A minibinder against 2-C-methyl-D-erythritol 4-phosphate cytidylyltransferase

The starting design is a helical, 69-residue minibinder that rests mainly its second and fourth helices against the bacterial enzyme 2-C-methyl-D-erythritol 4-phosphate cytidylyltransferase. All structures and outcomes here are computed predictions, unverified by experiment.

Target sequence: MAVFKNGEKLWAVVPAAGQGRRVGGAVPKQYLEIAGIPILTHSLNRLAAVQQVDAIFVGISETDRHWQRLPLPHGMQVASYTGGQSRGETVWLGLQALQEYASADDWVLVHDAARPCVQVEDIDALISAVVPSFEGGLLAVPITDTIKIANQDSTAKQTIDRRMLWGAQTPQLFRYSVLCTALQAVAHDLESISDESAAVEKLGLNPLIVQSAEGNIKITNSKDLRLAEFFLGKQS

Starting binder sequence: GVMEKIRELKEILENNTFGKEDIPQLRKDIKEVFRLMMSTDFKKASSEDKEIVIYALQKIAQILQELQQ

On binder helix 2, Phe34 lies against the target's Phe134, Val178, Thr181 and Leu203. Lys43 on helix 3 forms a salt bridge with target Asp105, and Gln68 on helix 4 hydrogen-bonds to the backbone of target Lys202. Each binder mutant is made from, and compared with, the parent sequence, meaning the best design so far.

Following Ile30 to Phe and Leu64 to Phe, the complex shows greatly impaired predicted binding. In the parent sequence, Ile30 on helix 2 rests on target Leu203, while Leu64 on helix 4 grazes target Lys202 and Leu203. Two rings may crowd this spot, though the mutant cannot be placed reliably.

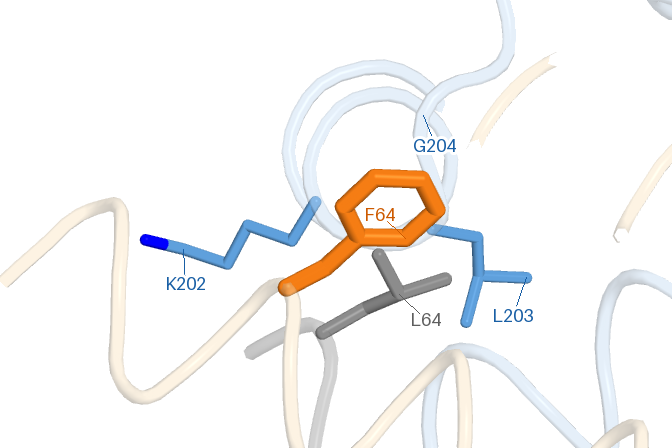
Leu64 to Phe beside target Lys202, Leu203 and Gly204, with the old side chain gray, the new one orange and target residues blue. Each close-up shows one of several predicted models, with close polar atoms joined by dashes; some don't hold up in repeat predictions, and the text doesn't count them.

For Lys31 to Glu with Gln58 to Phe, the predicted verdict is strongly detrimental. Lys31 on helix 2 lies against target Phe134 and Leu205, and Gln58 on helix 4 just reaches target Gln184. The new contacts are uncertain, but glutamate may bring charge too near a greasy patch that suits lysine's longer hydrocarbon stem.

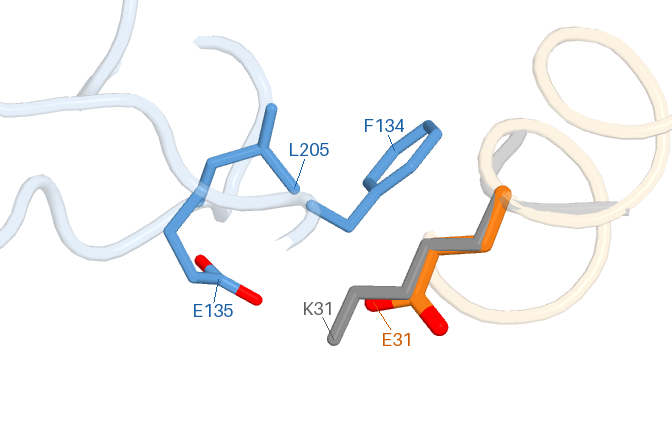
Lys31 to Glu, overlaid on the parent pose, near target Phe134, Glu135 and Leu205.

Following Arg27 to Lys and Phe34 to Lys, predicted binding is reduced. Arg27 on helix 2 normally meets target Gly204 in a loop. No dependable pose emerges. The first mutation keeps its charge, whereas the second trades a ring for a charge in largely nonpolar surroundings, a plausible but unisolated cost.

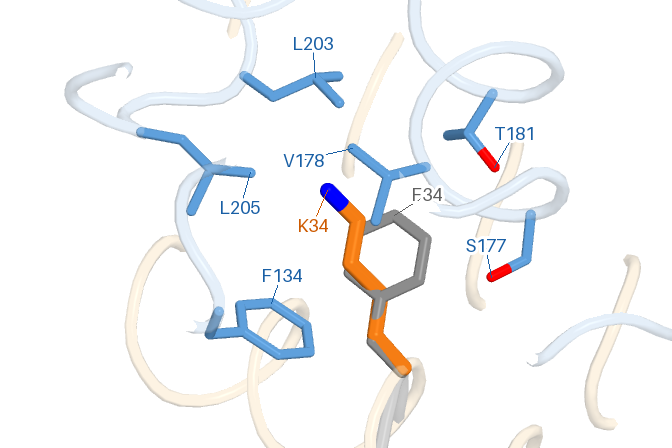
Phe34 to Lys, overlaid on the parent pose, among target Phe134, Val178, Thr181 and Leu203.

Lys31 to Glu with Ala61 to Asn is expected to make a far worse binder. Ala61 on helix 4 lightly touches target Thr181, Ala185 and Leu203, where a larger, polar amide may fit poorly. The binding mode is unresolved, and Glu31 again comes under suspicion without being tested alone.

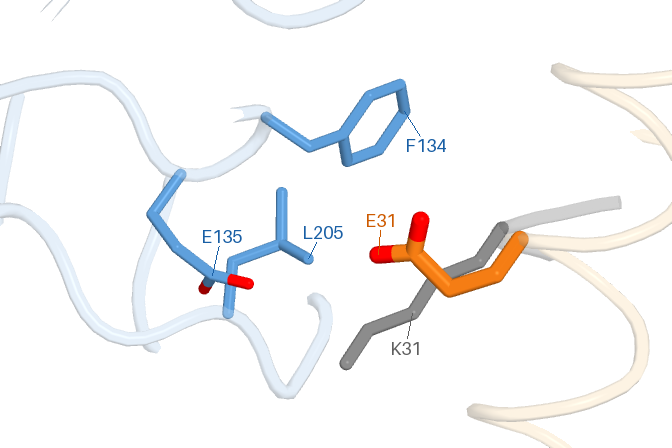
Lys31 to Glu, superimposed on the parent pose, beside target Phe134 and Leu205.

Following Lys31 to Ile and Ala61 to Leu, the modelled complex shows impaired binding. Both replacements are hydrophobic, yet the mutant finds no clear seat. Branched isoleucine may not follow lysine's path across target Phe134 and Leu205, and leucine may overfill alanine's space.

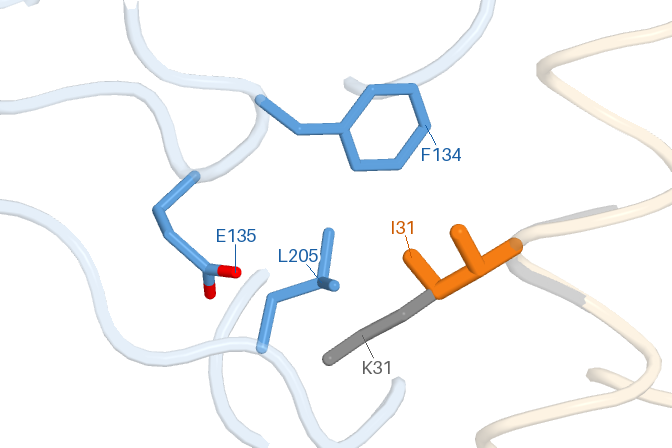
Lys31 to Ile, overlaid on the parent pose, near target Phe134, Glu135 and Leu205.

For Phe34 to Asn with Ala61 to Tyr, the computed verdict is strongly detrimental. Both original residues face target Thr181 and Leu203. The new arrangement is uncertain, but a ring added on helix 4 apparently cannot replace the one removed from helix 2.

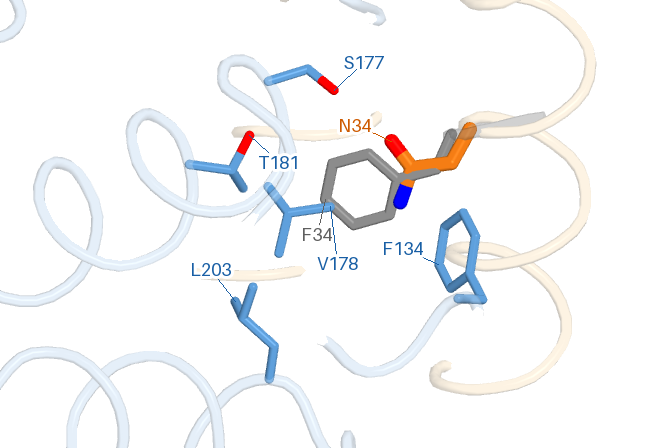
Phe34 to Asn, overlaid on the parent pose, among target Phe134, Val178, Thr181 and Leu203.

Following Lys31 to Leu and Phe34 to Tyr, binding is predicted to fall. The original side chains share target Phe134, and their replacements cannot be located with confidence. Tyrosine's hydroxyl may be costly to bury, or leucine may lack lysine's reach.

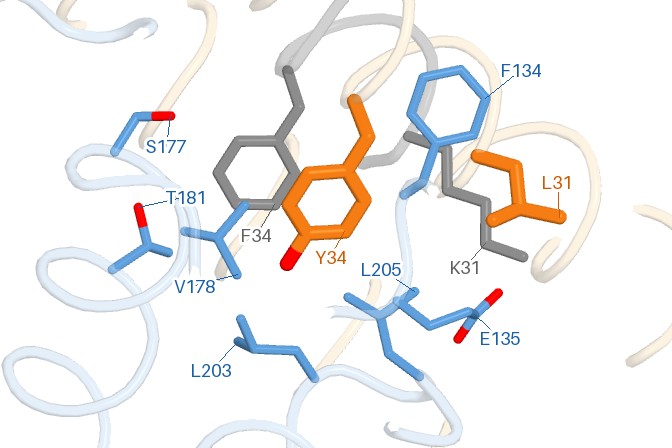
Phe34 to Tyr and Lys31 to Leu near target Phe134, Val178, Leu203 and Leu205.

Met38 to Gln with Lys43 to Tyr is predicted to give a much weaker binder. Met38 on helix 2 nestles against target Asp105, Phe134 and Arg175. Glutamine is more polar, and tyrosine cannot reproduce the salt bridge to target Asp105. Either could matter, and there is no trustworthy pose to consult.

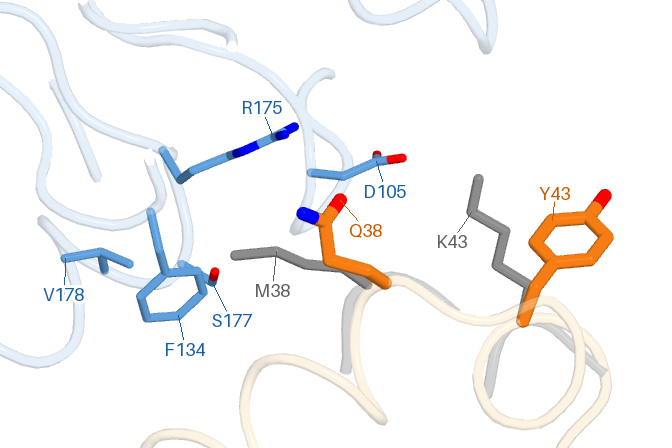
Met38 to Gln and Lys43 to Tyr, overlaid on the parent pose, near target Asp105, Phe134 and Arg175.

Following Phe34 to Gln and Met37 to Tyr, the complex shows severely impaired predicted binding. Met37 on helix 2 ordinarily leans on target Ala104 and Ser177. The mutant's placement is unclear, but tyrosine may be too bulky there, while glutamine probably sacrifices the nonpolar packing of Phe34.

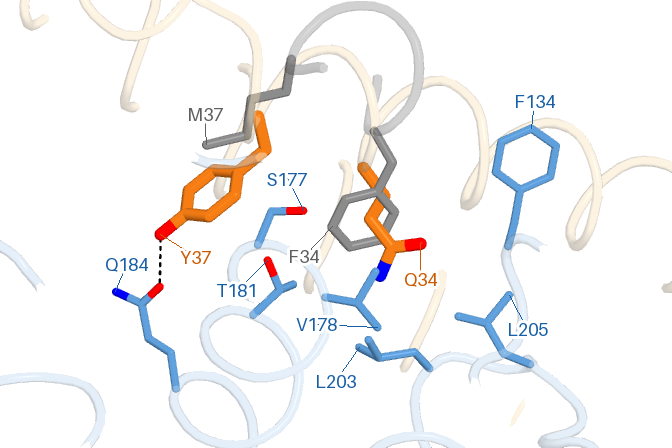
Phe34 to Gln and Met37 to Tyr near target Phe134, Ser177, Val178 and Thr181.

For Thr40 to Asp with Gln65 to Phe, the predicted verdict is beneficial. Gln65 on helix 4 only skims target Ala185, Val186 and His188, whereas Phe65 settles onto target Ala185, Val186 and Lys202. Covering this nonpolar helical surface plausibly helps. Position 40 on helix 3 makes no lasting contact either way, though it could contribute indirectly. Both mutations enter the parent sequence.

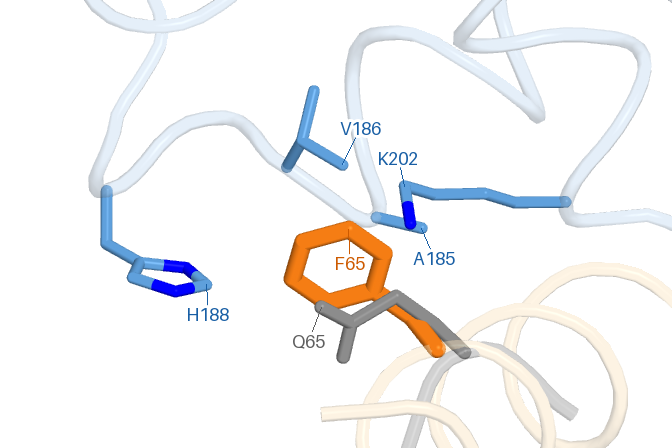
Gln65 to Phe beside target Ala185, Val186, His188 and Lys202.

Following Met37 to Asn and Gln62 to Asp, predicted binding is greatly enhanced. Asn37 replaces methionine's packing with a hydrogen bond to target Ser177, whose hydroxyl is a natural partner for a short amide. On helix 4, Asp62 brushes target Ala185 where Gln62 had no consistent contact, and binder Leu57 loses its packing against target Thr181. The hydrogen bond is an appealing explanation, but the mutations are not tested separately. Both are carried forward.

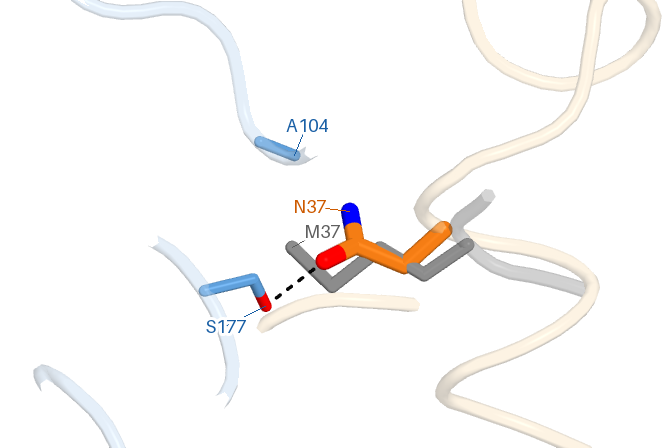
Met37 to Asn beside target Ala104 and Ser177.

Phe34 to Tyr with Phe65 to Tyr is expected to make a far worse binder. In the current parent sequence, Phe65 covers target Ala182, Ala185, Val186, Lys202 and Leu203. Merely adding a hydroxyl to each ring leaves no convincing pose, suggesting that at least one site resists burying a polar group.

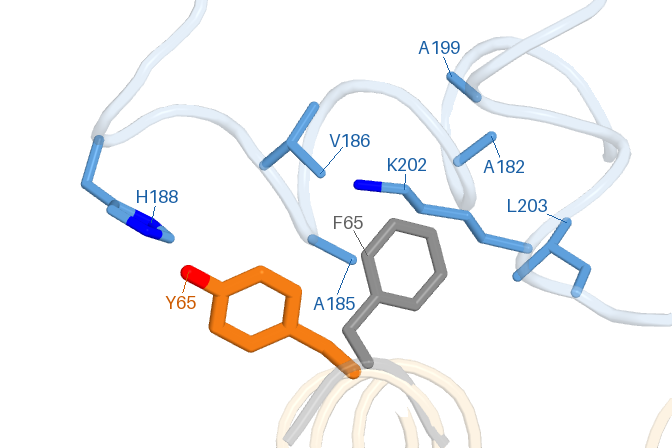
Phe65 to Tyr, overlaid on the parent pose, among target Ala182, Ala185, Val186, Lys202 and Leu203.

Following Leu57 to Thr and Leu64 to Asp, the modelled complex shows greatly impaired binding. Leu57 on helix 4 now only grazes target Ser177 and Thr181, while Leu64 presses against target Leu203. The new contacts are unresolved, but a carboxylate beside leucine is probably unfavorable, and both replacements may weaken the helix.

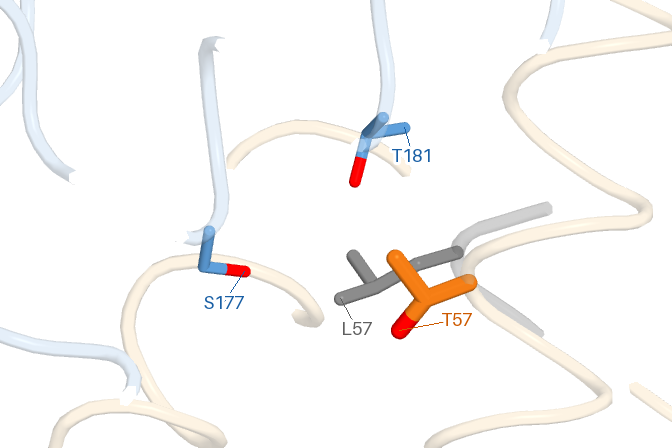
Leu57 to Thr, overlaid on the parent pose, near target Ser177 and Thr181.

For Leu36 to Phe with Ile54 to Glu, the computed verdict is beneficial. Neither position, on helices 2 and 4 respectively, holds a steady contact with the target before or after, so contacts do not explain the gain. Both mutations join the parent sequence.

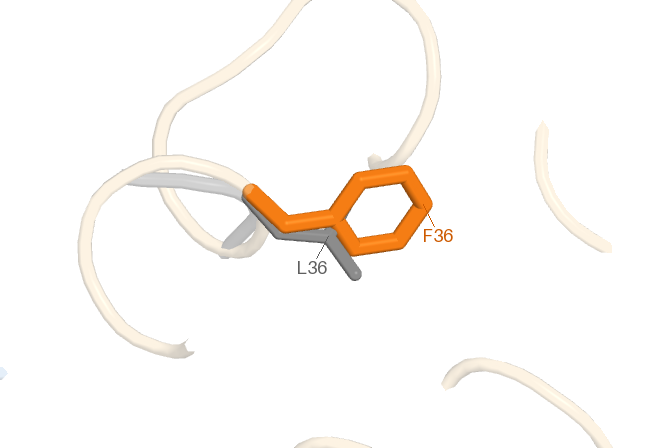
Leu36 to Phe, with no target residue close enough to draw.

Following Met38 to His and Lys43 to His, predicted binding is sharply reduced. His38 hydrogen-bonds to target Asp105 and Ser177 and still meets target Arg175, but loses methionine's contact with target Phe134. His43 offers target Asp105 a hydrogen bond in place of the salt bridge, and binder Gln58 gains packing on target Thr181. Histidine is mostly neutral, and the new contacts apparently fail to repay the lost charge pairing and nonpolar contact. The parent sequence stays.

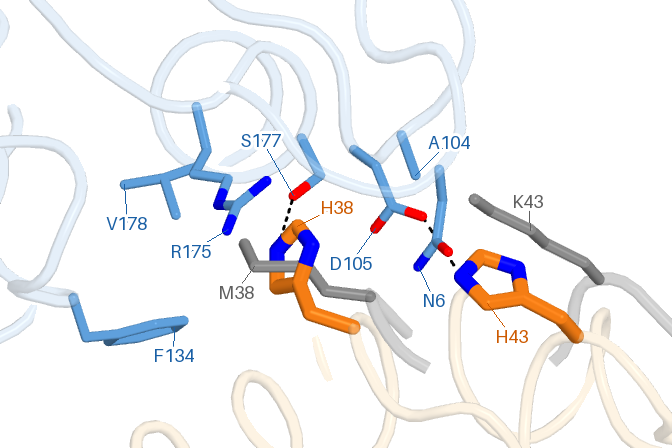
Met38 to His and Lys43 to His near target Asp105, Phe134, Arg175 and Ser177.

The best design overall carries Leu36 to Phe, Met37 to Asn, Thr40 to Asp, Ile54 to Glu, Gln62 to Asp and Gln65 to Phe. It is predicted to bind far better than the start, with a confidently modelled interface.

Its sequence: GVMEKIRELKEILENNTFGKEDIPQLRKDIKEVFRFNMSDDFKKASSEDKEIVEYALQKIADILFELQQ

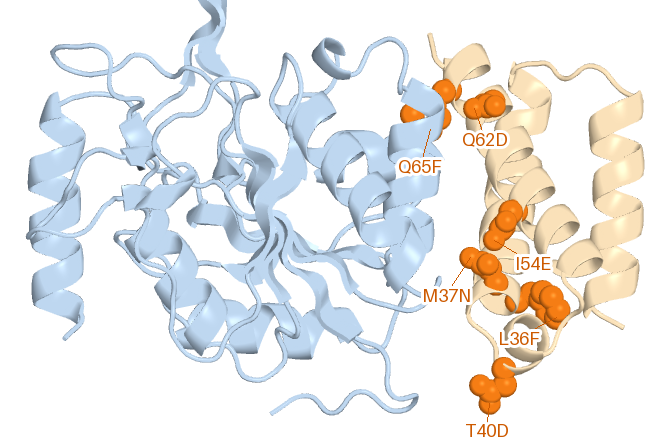
The whole final complex, with the target pale blue, the binder pale orange and side chains that differ from the start as orange spheres.

The predictions favor a binder with phenylalanine at 34, against target Phe134, Val178, Thr181 and Leu203, and at 65, over the patch around target Ala185 and Val186. Alongside, they favor leucine at 64, a small alanine at 61, and the long, flexible Lys31 and Met38 against target Phe134. The preferred polar links run from binder Asn37 to target Ser177 and from binder Lys43 to target Asp105, with the unvaried binder Gln68 holding the backbone of target Lys202.

Because mutations come in pairs, the cautions for individual binder positions are inferences. The predictions argue against polar groups at 34 and 65, even tyrosine's hydroxyl, and against acids at 31 or 64. They also disfavor extra bulk at 30, 61 or 64, polar replacements at 38, and losing the positive charge at 43.